Q: The target is the bacterial cobalamin biosynthesis protein CbiX, possibly just one domain of it: MARALIIVDHGSRRPEAHAHLLWIAEQVRQRAPELGVYVAHMELAEPSIDTAIDSCVKDGASEIQVHPLFLVPGHHLTQDIPALIQRSSERHPGVRIRMTDAVGSVADLADLILRTL

The starting nanobody, numbered sequentially along its chain, is: QVQLVESGGGSVQAGGSLRLSCAASGYTASSYANGWFRQAPGKEREGVAALTVGGSKAYYADSVKGRFTVSLDNAKNTVYLQMNSLKPEDTALYYCAAGRVFGVVRLTPEDYDYWGQGTQVTVSA

Here is the predicted structure of the unmutated complex.
């Protein structure tokens, strides 16, 4: 596959948090079967962002999009994730990596909230 | 608030030099890929030069390779384009841009999220 998506959360030691991230990833995969979908955590759980990027490249990805599954902006969005991606990209010079907007930053979030009523 | 402000444009005769500046505010320029683009009258916007995140590598369009140099001053949060041996075909509105692109950096406008307003460079024969 040429294109991969990595969905990133903060990470948690709680197994239900990891299971929920995997469920989200499966929902995305079902809707975009041509896209390689991966998960990663900033901390406290495997895999890390570094490991997920390595897996994408090992599986043949040449383009990777990293999506932060965060509701509010913070240090992770502005500094931590970009720094991790930069270091990982140096190990994969033939690969293009983009960081998307966080899920909490998209306008459609309001529509999703309303659909839960 | 993210802002990019270009400066340093002007008129110069062929063979001359100019240095463009792109002052970044509201973000740290070294955390982004930084690019310079230009648009001549009646032409599409084209990529000129780009720096990878952290300023470790530079890429240039073939038409400017060896004449233009892109660089980053972290202390001033400013990206520069040094333009030497200028030619009339370098006449254009020059824009700086920043994007969250890592690894392979292309000179394509679609990879860049933030743009300045542009500074005019005019090179007379």
């Amino acid at each position: 596959m040429a294109r991969a998506l990595i969905i990133v959360d903060h990470g948690s030691r709680r197994p239900e948090a990891h299971a929920h991230l995997l469920w989200i990833a499966e929902q995305v995969r079902q809707r975009a079967p041509e896209l390689g979908v991966y998960v990663a955590h900033m901390e406290l759980a495997e895999p890390s962002i570094d490991t997920a990027i390595d897996s994408c490249v090992k599986d043949g990805a040449s383009e990777i999009q990293v999506h932060p599954l965060f509701l509010v902006p913070g240090h992770h969005l502005t500094q931590d994730i970009p720094a991790l991606i930069q270091r990982s990209s140096e190990r994969h010079p033939g690969v293009r990596i983009r960081m998307t907007d966080a899920v909490g930053s998209v306008a459609d979030l309001a529509d999703l909230i309303l659909r839960t009523l | 608030q993210v802002q990019l402000v270009e400066s340093g444009g002007g008129s110069v005769q062929a063979g001359g030099s100019l240095r463009l500046s792109c002052a970044a505010s509201g973000y740290t320029a070294s955390s982004y890929a930084n690019g310079w683009f230009r648009q001549a009258p009646g032409k599409e916007r084209e990529g000129v030069a780009a720096l990878t995140v952290g300023g470790s590598k530079a890429y240039y369009a073939d038409s400017v390779k060896g004449r233009f140099t892109v660089s980053l001053d972290n202390a001033k949060n400013t990206v520069y384009l040094q333009m030497n041996s200028l030619k009339p075909e370098d006449t254009a509105l020059y824009y700086c841009a920043a994007g969250r692109v890592f690894g392979v950096v292309r000179l394509t406008p679609e990879d860049y999220d933030y743009w300045g307003q542009g500074t005019q460079v005019t090179v007379s024969a």

A: All structures and changes in binding here are predictions, not measurements.

Q: What does p.Gly103Ser do in the binder's CDR3?

A: Computed binding goes down. Gly103 only grazes target Ser89 and Val95, and the serine variant has no reliable placement. The loop may need glycine's flexibility or small size here.

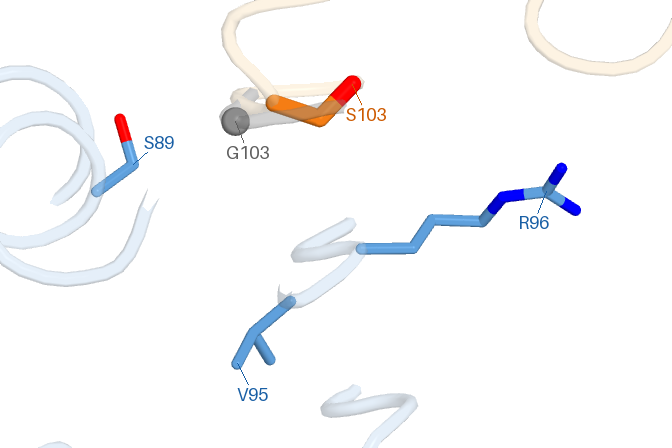
p.Gly103Ser beside target Ser89, Val95 and Arg96, with the old side chain gray, the new one orange and target residues blue. In every panel, a dashed line is a polar contact in that particular model; only those that persist from model to model count as bonds in the text.

Q: What about p.Val104Ile with p.Asp111Tyr, both in CDR3?

A: The modelled interface deteriorates. Val104 rests against target Gly94 and Val95, sharing a backbone hydrogen bond with the latter, while Asp111 forms salt bridges with target Arg96 and Arg98. The variant's pose is uncertain. Losing the negative charge is a plausible cause, but neither mutation is tested alone.

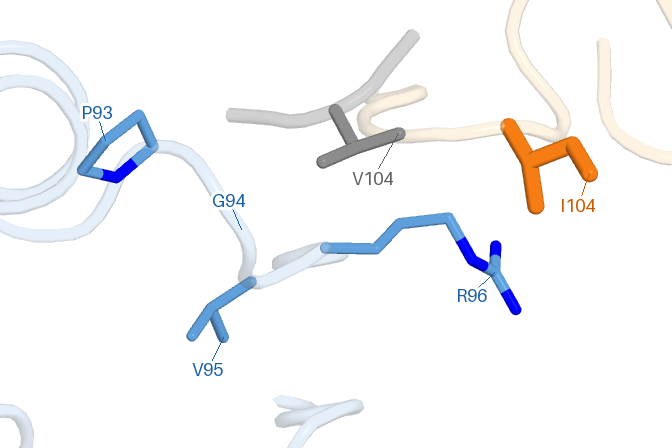
p.Val104Ile, overlaid on the earlier pose, near target Gly94, Val95 and Arg96.

Q: And p.Phe102His in the same loop?

A: It is predicted to bind worse. Phe102 lies against Pro82, Ile85 and Gln86 of a target helix and Ile97 of a strand, also bonding to the Ile97 backbone. Histidine yields no dependable pose; its smaller, more polar ring probably suits this largely hydrophobic patch poorly.

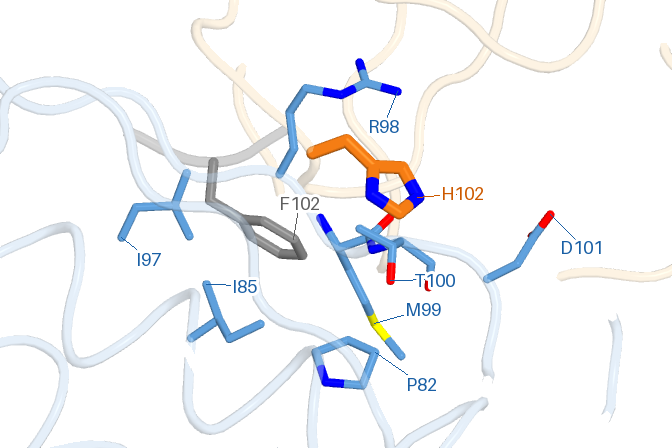
p.Phe102His, overlaid on the earlier pose, near target Pro82, Ile85 and Ile97.

Q: How do p.Arg100Asn, p.Val101Leu and p.Val104Pro fare together in CDR3?

A: They bring a predicted loss. In the current lead, still the starting design, Arg100 pairs its backbone with target Met99 and Val101 leans on target Arg96 and Arg98. The variant cannot be placed with confidence. Proline lacks the amide hydrogen often needed for backbone pairing like Val104's, though any of the three could be responsible.

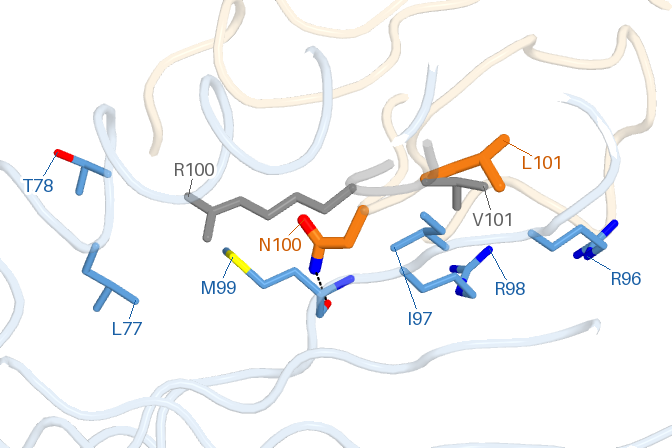
p.Arg100Asn and p.Val101Leu near target Arg96, Ile97, Arg98 and Met99.

Q: What happens with p.Arg100Lys alone?

A: Computed binding is essentially unchanged, so Arg100 stays. Lysine keeps the backbone bond and packing with target Met99 and adds a salt bridge to target Asp101, while binder Val104 loses its packing on target Val95. Either long, positive side chain seems acceptable.

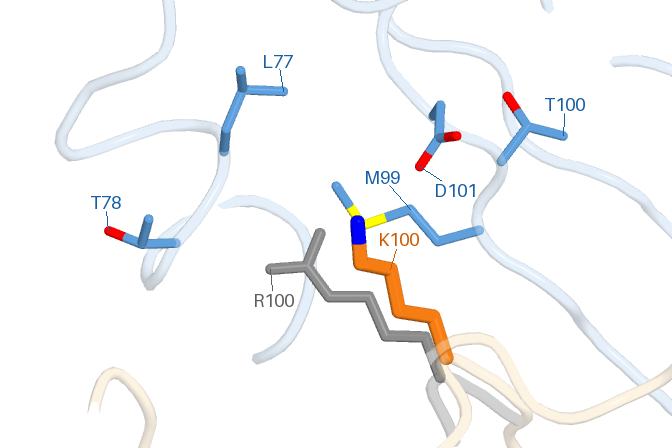
p.Arg100Lys near target Met99, Thr100 and Asp101.

Q: What comes of p.Phe102Tyr with p.Pro109Ala, both in CDR3?

A: The modelled interaction gets stronger, and this becomes the current lead. Tyrosine retains phenylalanine's contacts, and position 109 has no lasting target contact either way. Binder Glu110 gains a hydrogen bond involving backbone to target Arg98, while binder Asp111 loses its bridge to that arginine. The loop may settle differently, but neither mutation can be credited individually.

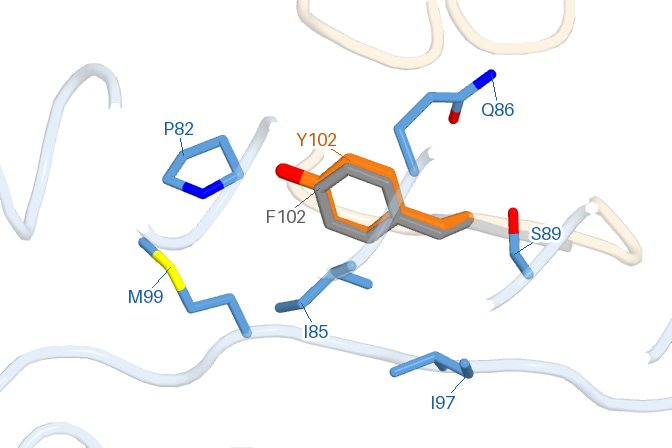
p.Phe102Tyr among target Pro82, Ile85, Gln86 and Ile97.

Q: And p.Tyr102Ile?

A: Computed binding drops sharply. Tyrosine spans target Pro82, Ile85, Gln86 and Ile97, whereas isoleucine leaves the pose unresolved. Hydrophobicity alone appears insufficient: a branched side chain probably cannot cover the patch as a broad, flat ring does.

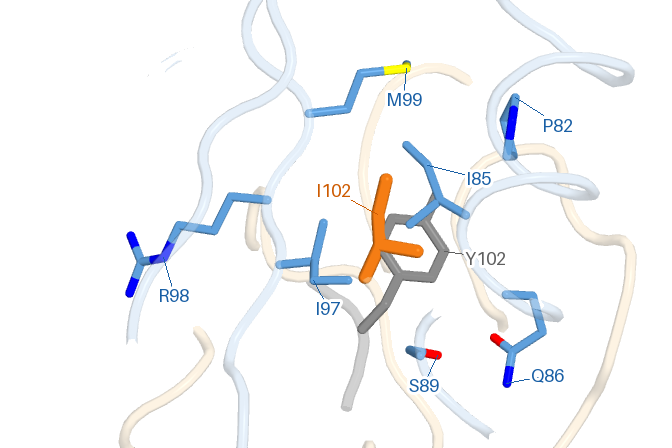
p.Tyr102Ile near target Pro82, Ile85, Gln86 and Ile97.

Q: What does p.Val53Ala do in CDR2?

A: The modelled interface improves greatly, making this the current lead. Like valine, alanine touches target Gln86. In CDR1, however, Ser31 and Tyr32 now pack against target Pro82, and Tyr32 hydrogen-bonds to the backbone of target Thr78. CDR3 gives up some contacts: Tyr102 with target Pro82, Arg106's packing on target Arg96, and Val104's backbone bond to target Val95. The smaller side chain may let the nanobody tilt CDR1 toward the helix.

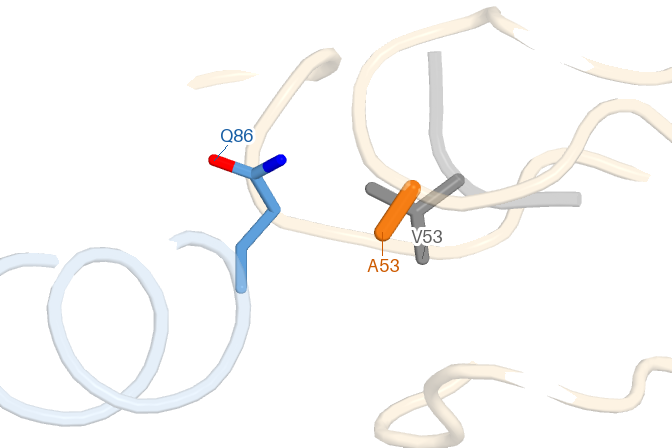
p.Val53Ala beside target Gln86.

Q: What about p.Leu107Arg in CDR3?

A: It is predicted to bind much worse, with no trustworthy pose. Leu107 makes no stable contact with the target, so contacts do not explain this. Possibly another positive charge beside binder Arg106, itself near target Arg96, is unfavorable.

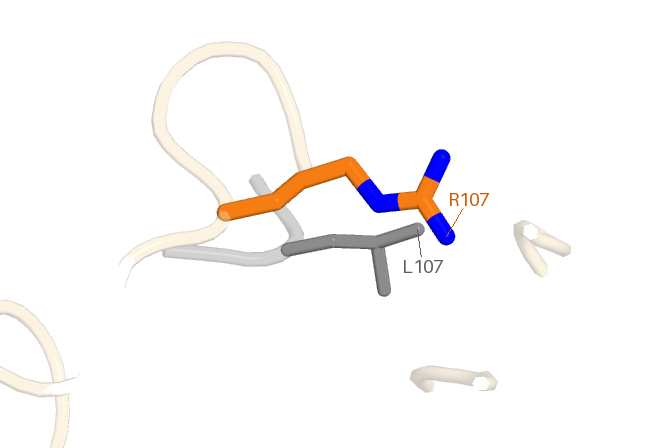
p.Leu107Arg, overlaid on the earlier pose, with no target residue close enough to draw.

Q: How about p.Ser30Arg in CDR1, p.Ala58Ser in CDR2 and p.Thr108Asp in CDR3?

A: The modelled interaction stays about level, and none is kept. Arg30 merely brushes target Gln86, as serine does, and positions 58 and 108 still lack steady contacts. Binder Val104 picks up a hydrogen bond involving backbone to target Arg96, without evident benefit.

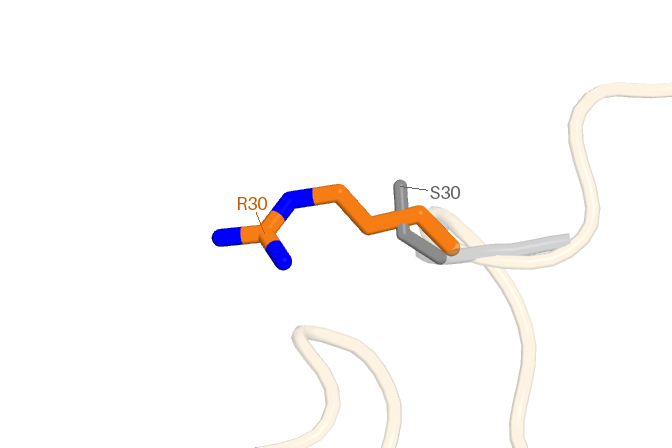
p.Ser30Arg, with no target residue close enough to draw.

Q: And p.Ser30Arg combined with p.Arg106Ala and p.Leu107Arg?

A: This is a large predicted gain, and all three enter the current lead. Arg30 now forms a salt bridge with target Glu90. Ala106 removes a positive charge near target Arg96, and Arg107 has no persistent target contact. Binder Ser31 gains packing on target Ala83 and binder Gly103 a backbone bond with target Gly94, while binder Arg100 loses a hydrogen bond to the target Met99 backbone and packing on target Asp101.

Relieving repulsion may help, and removing Arg106 could explain why Arg107 is now tolerated. Still, Arg30 brings no gain in the previous step, so credit belongs to the combination.

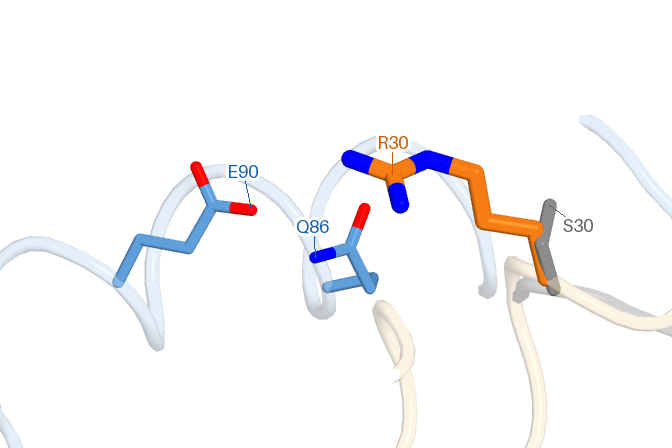
p.Ser30Arg near target Gln86 and Glu90.

Q: What follows from p.Tyr27Phe and p.Tyr32Phe in CDR1, plus p.Tyr102Phe?

A: Computed binding holds roughly steady, so the tyrosines stay. Position 27 remains marginal, skimming target Thr78. Phe32 loses the hydrogen bond to Thr78 but still packs on target Pro82, which Phe102 also reaches. Binder Arg100 regains its bond to the target Met99 backbone, and binder Ser31 leaves target Ala83. The rings seem to matter more than their hydroxyls, though effects could cancel.

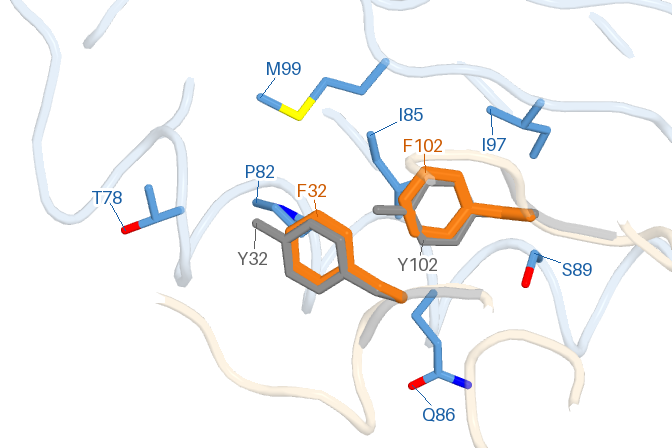
p.Tyr102Phe and p.Tyr32Phe near target Thr78, Pro82, Ile85 and Ile97.

Q: What does p.Val105Trp do in CDR3?

A: The modelled interface deteriorates badly. Val105 has only a glancing contact with target Arg96, and the tryptophan variant has no convincing pose. That contact explains little; the bulky ring may disturb the loop's own shape.

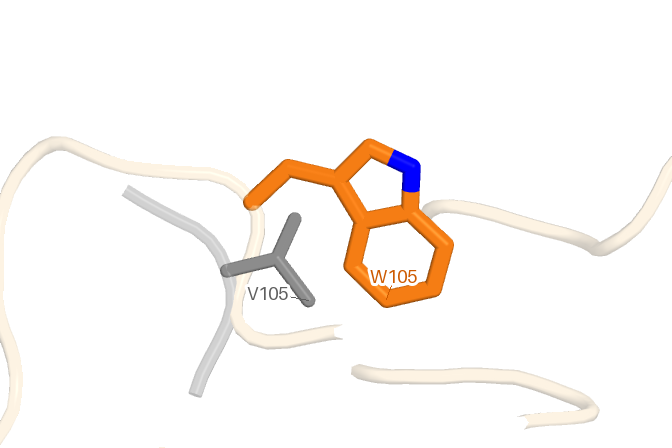
p.Val105Trp, with no target residue close enough to draw.

Q: And p.Arg100Trp, p.Gly103Asp and p.Asp113Glu, all in CDR3?

A: The modelled interaction gets far weaker, and the pose becomes uncertain. In the current lead, Arg100 bonds to the backbones of target Met99 and Thr100 and bridges to target Asp101, despite lying near the like-charged target Arg98. Gly103 pairs with target Gly94, and Asp113 bridges to Arg98. Tryptophan removes a charge, aspartate restricts a flexible position, and glutamate lengthens an acid's reach. Their effects cannot be separated.

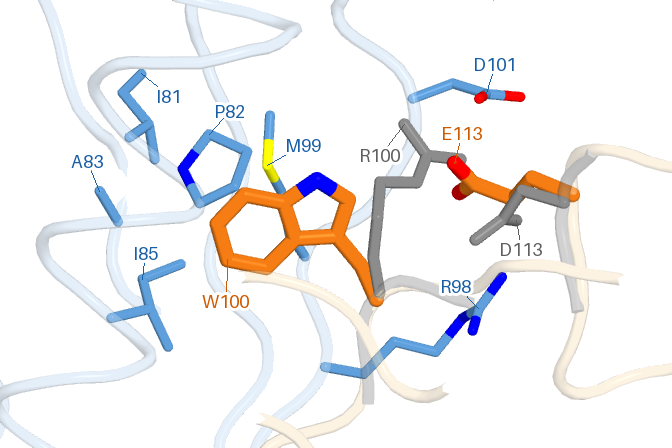
p.Arg100Trp and p.Asp113Glu, overlaid on the earlier pose, near target Arg98, Met99 and Asp101.

Q: What about p.Ser31Thr in CDR1?

A: There is no appreciable predicted change, and Ser31 is retained. Both residues sit against target Pro82 and Ala83, so the extra methyl group apparently fits without adding much.

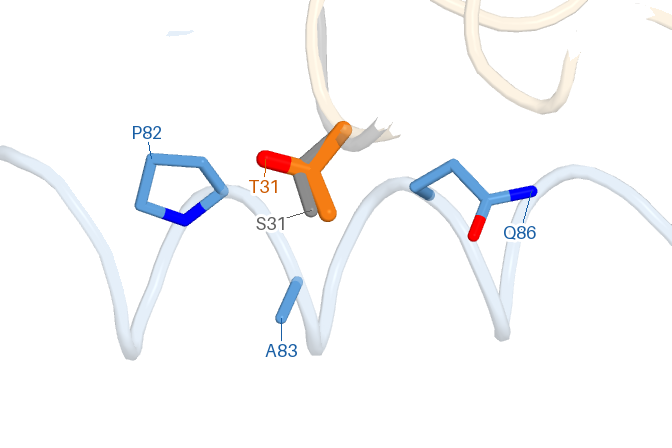
p.Ser31Thr near target Pro82, Ala83 and Gln86.

Q: And p.Tyr102Gly?

A: The result is a large predicted loss. Glycine preserves the backbone bond with target Ile97 but gives up tyrosine's packing on Ile85, Gln86 and Ile97. Binder Arg100 also loses its bond to the target Thr100 backbone. Backbone pairing apparently cannot compensate for the missing ring.

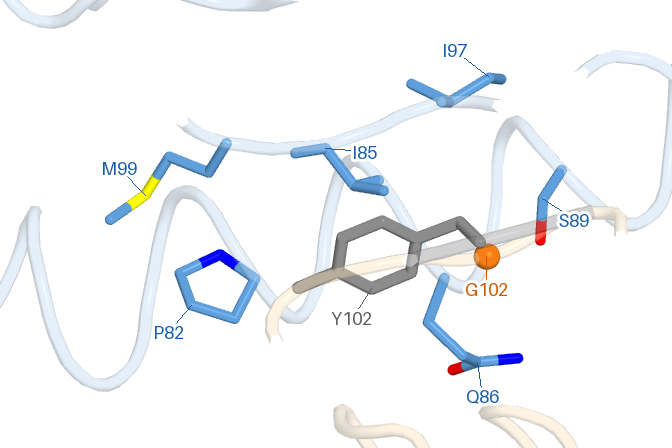
p.Tyr102Gly near target Ile85, Gln86 and Ile97.

Q: Which design comes out best overall?

A: The one carrying p.Ser30Arg, p.Val53Ala, p.Phe102Tyr, p.Arg106Ala, p.Leu107Arg and p.Pro109Ala. It is predicted to bind far better than the start, with a confidently modelled interface.

Its sequence is: QVQLVESGGGSVQAGGSLRLSCAASGYTARSYANGWFRQAPGKEREGVAALTAGGSKAYYADSVKGRFTVSLDNAKNTVYLQMNSLKPEDTALYYCAAGRVYGVVARTAEDYDYWGQGTQVTVSA

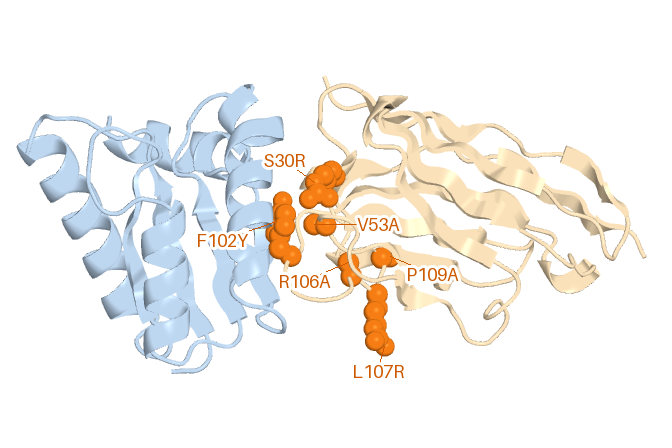
The final complex, with the target pale blue, the binder pale orange and side chains that differ from the start as orange spheres.

Q: What does this target want from a binder?

A: The predictions favor a CDR3 that pairs its backbone with target Gly94, Ile97 and Met99, with tyrosine or phenylalanine at binder position 102 covering target Ile85, Gln86 and Ile97. Around it, the binder has arginine or lysine at 100 facing target Asp101, glycine at 103, and valines at 101 and 104 against the target strand. Its Asp111 and Asp113 meet target Arg96 and Arg98.

Along the target helix, the predictions favor a small alanine at binder position 53, serine or threonine at 31, and an aromatic ring at 32 against target Pro82. Binder Arg30, reaching target Glu90, is favored in combination with Ala106 and Arg107.

In the binder, they argue against histidine, isoleucine or glycine at 102, replacing Gly103, tryptophan at 105, and adding Arg107 while Arg106 remains.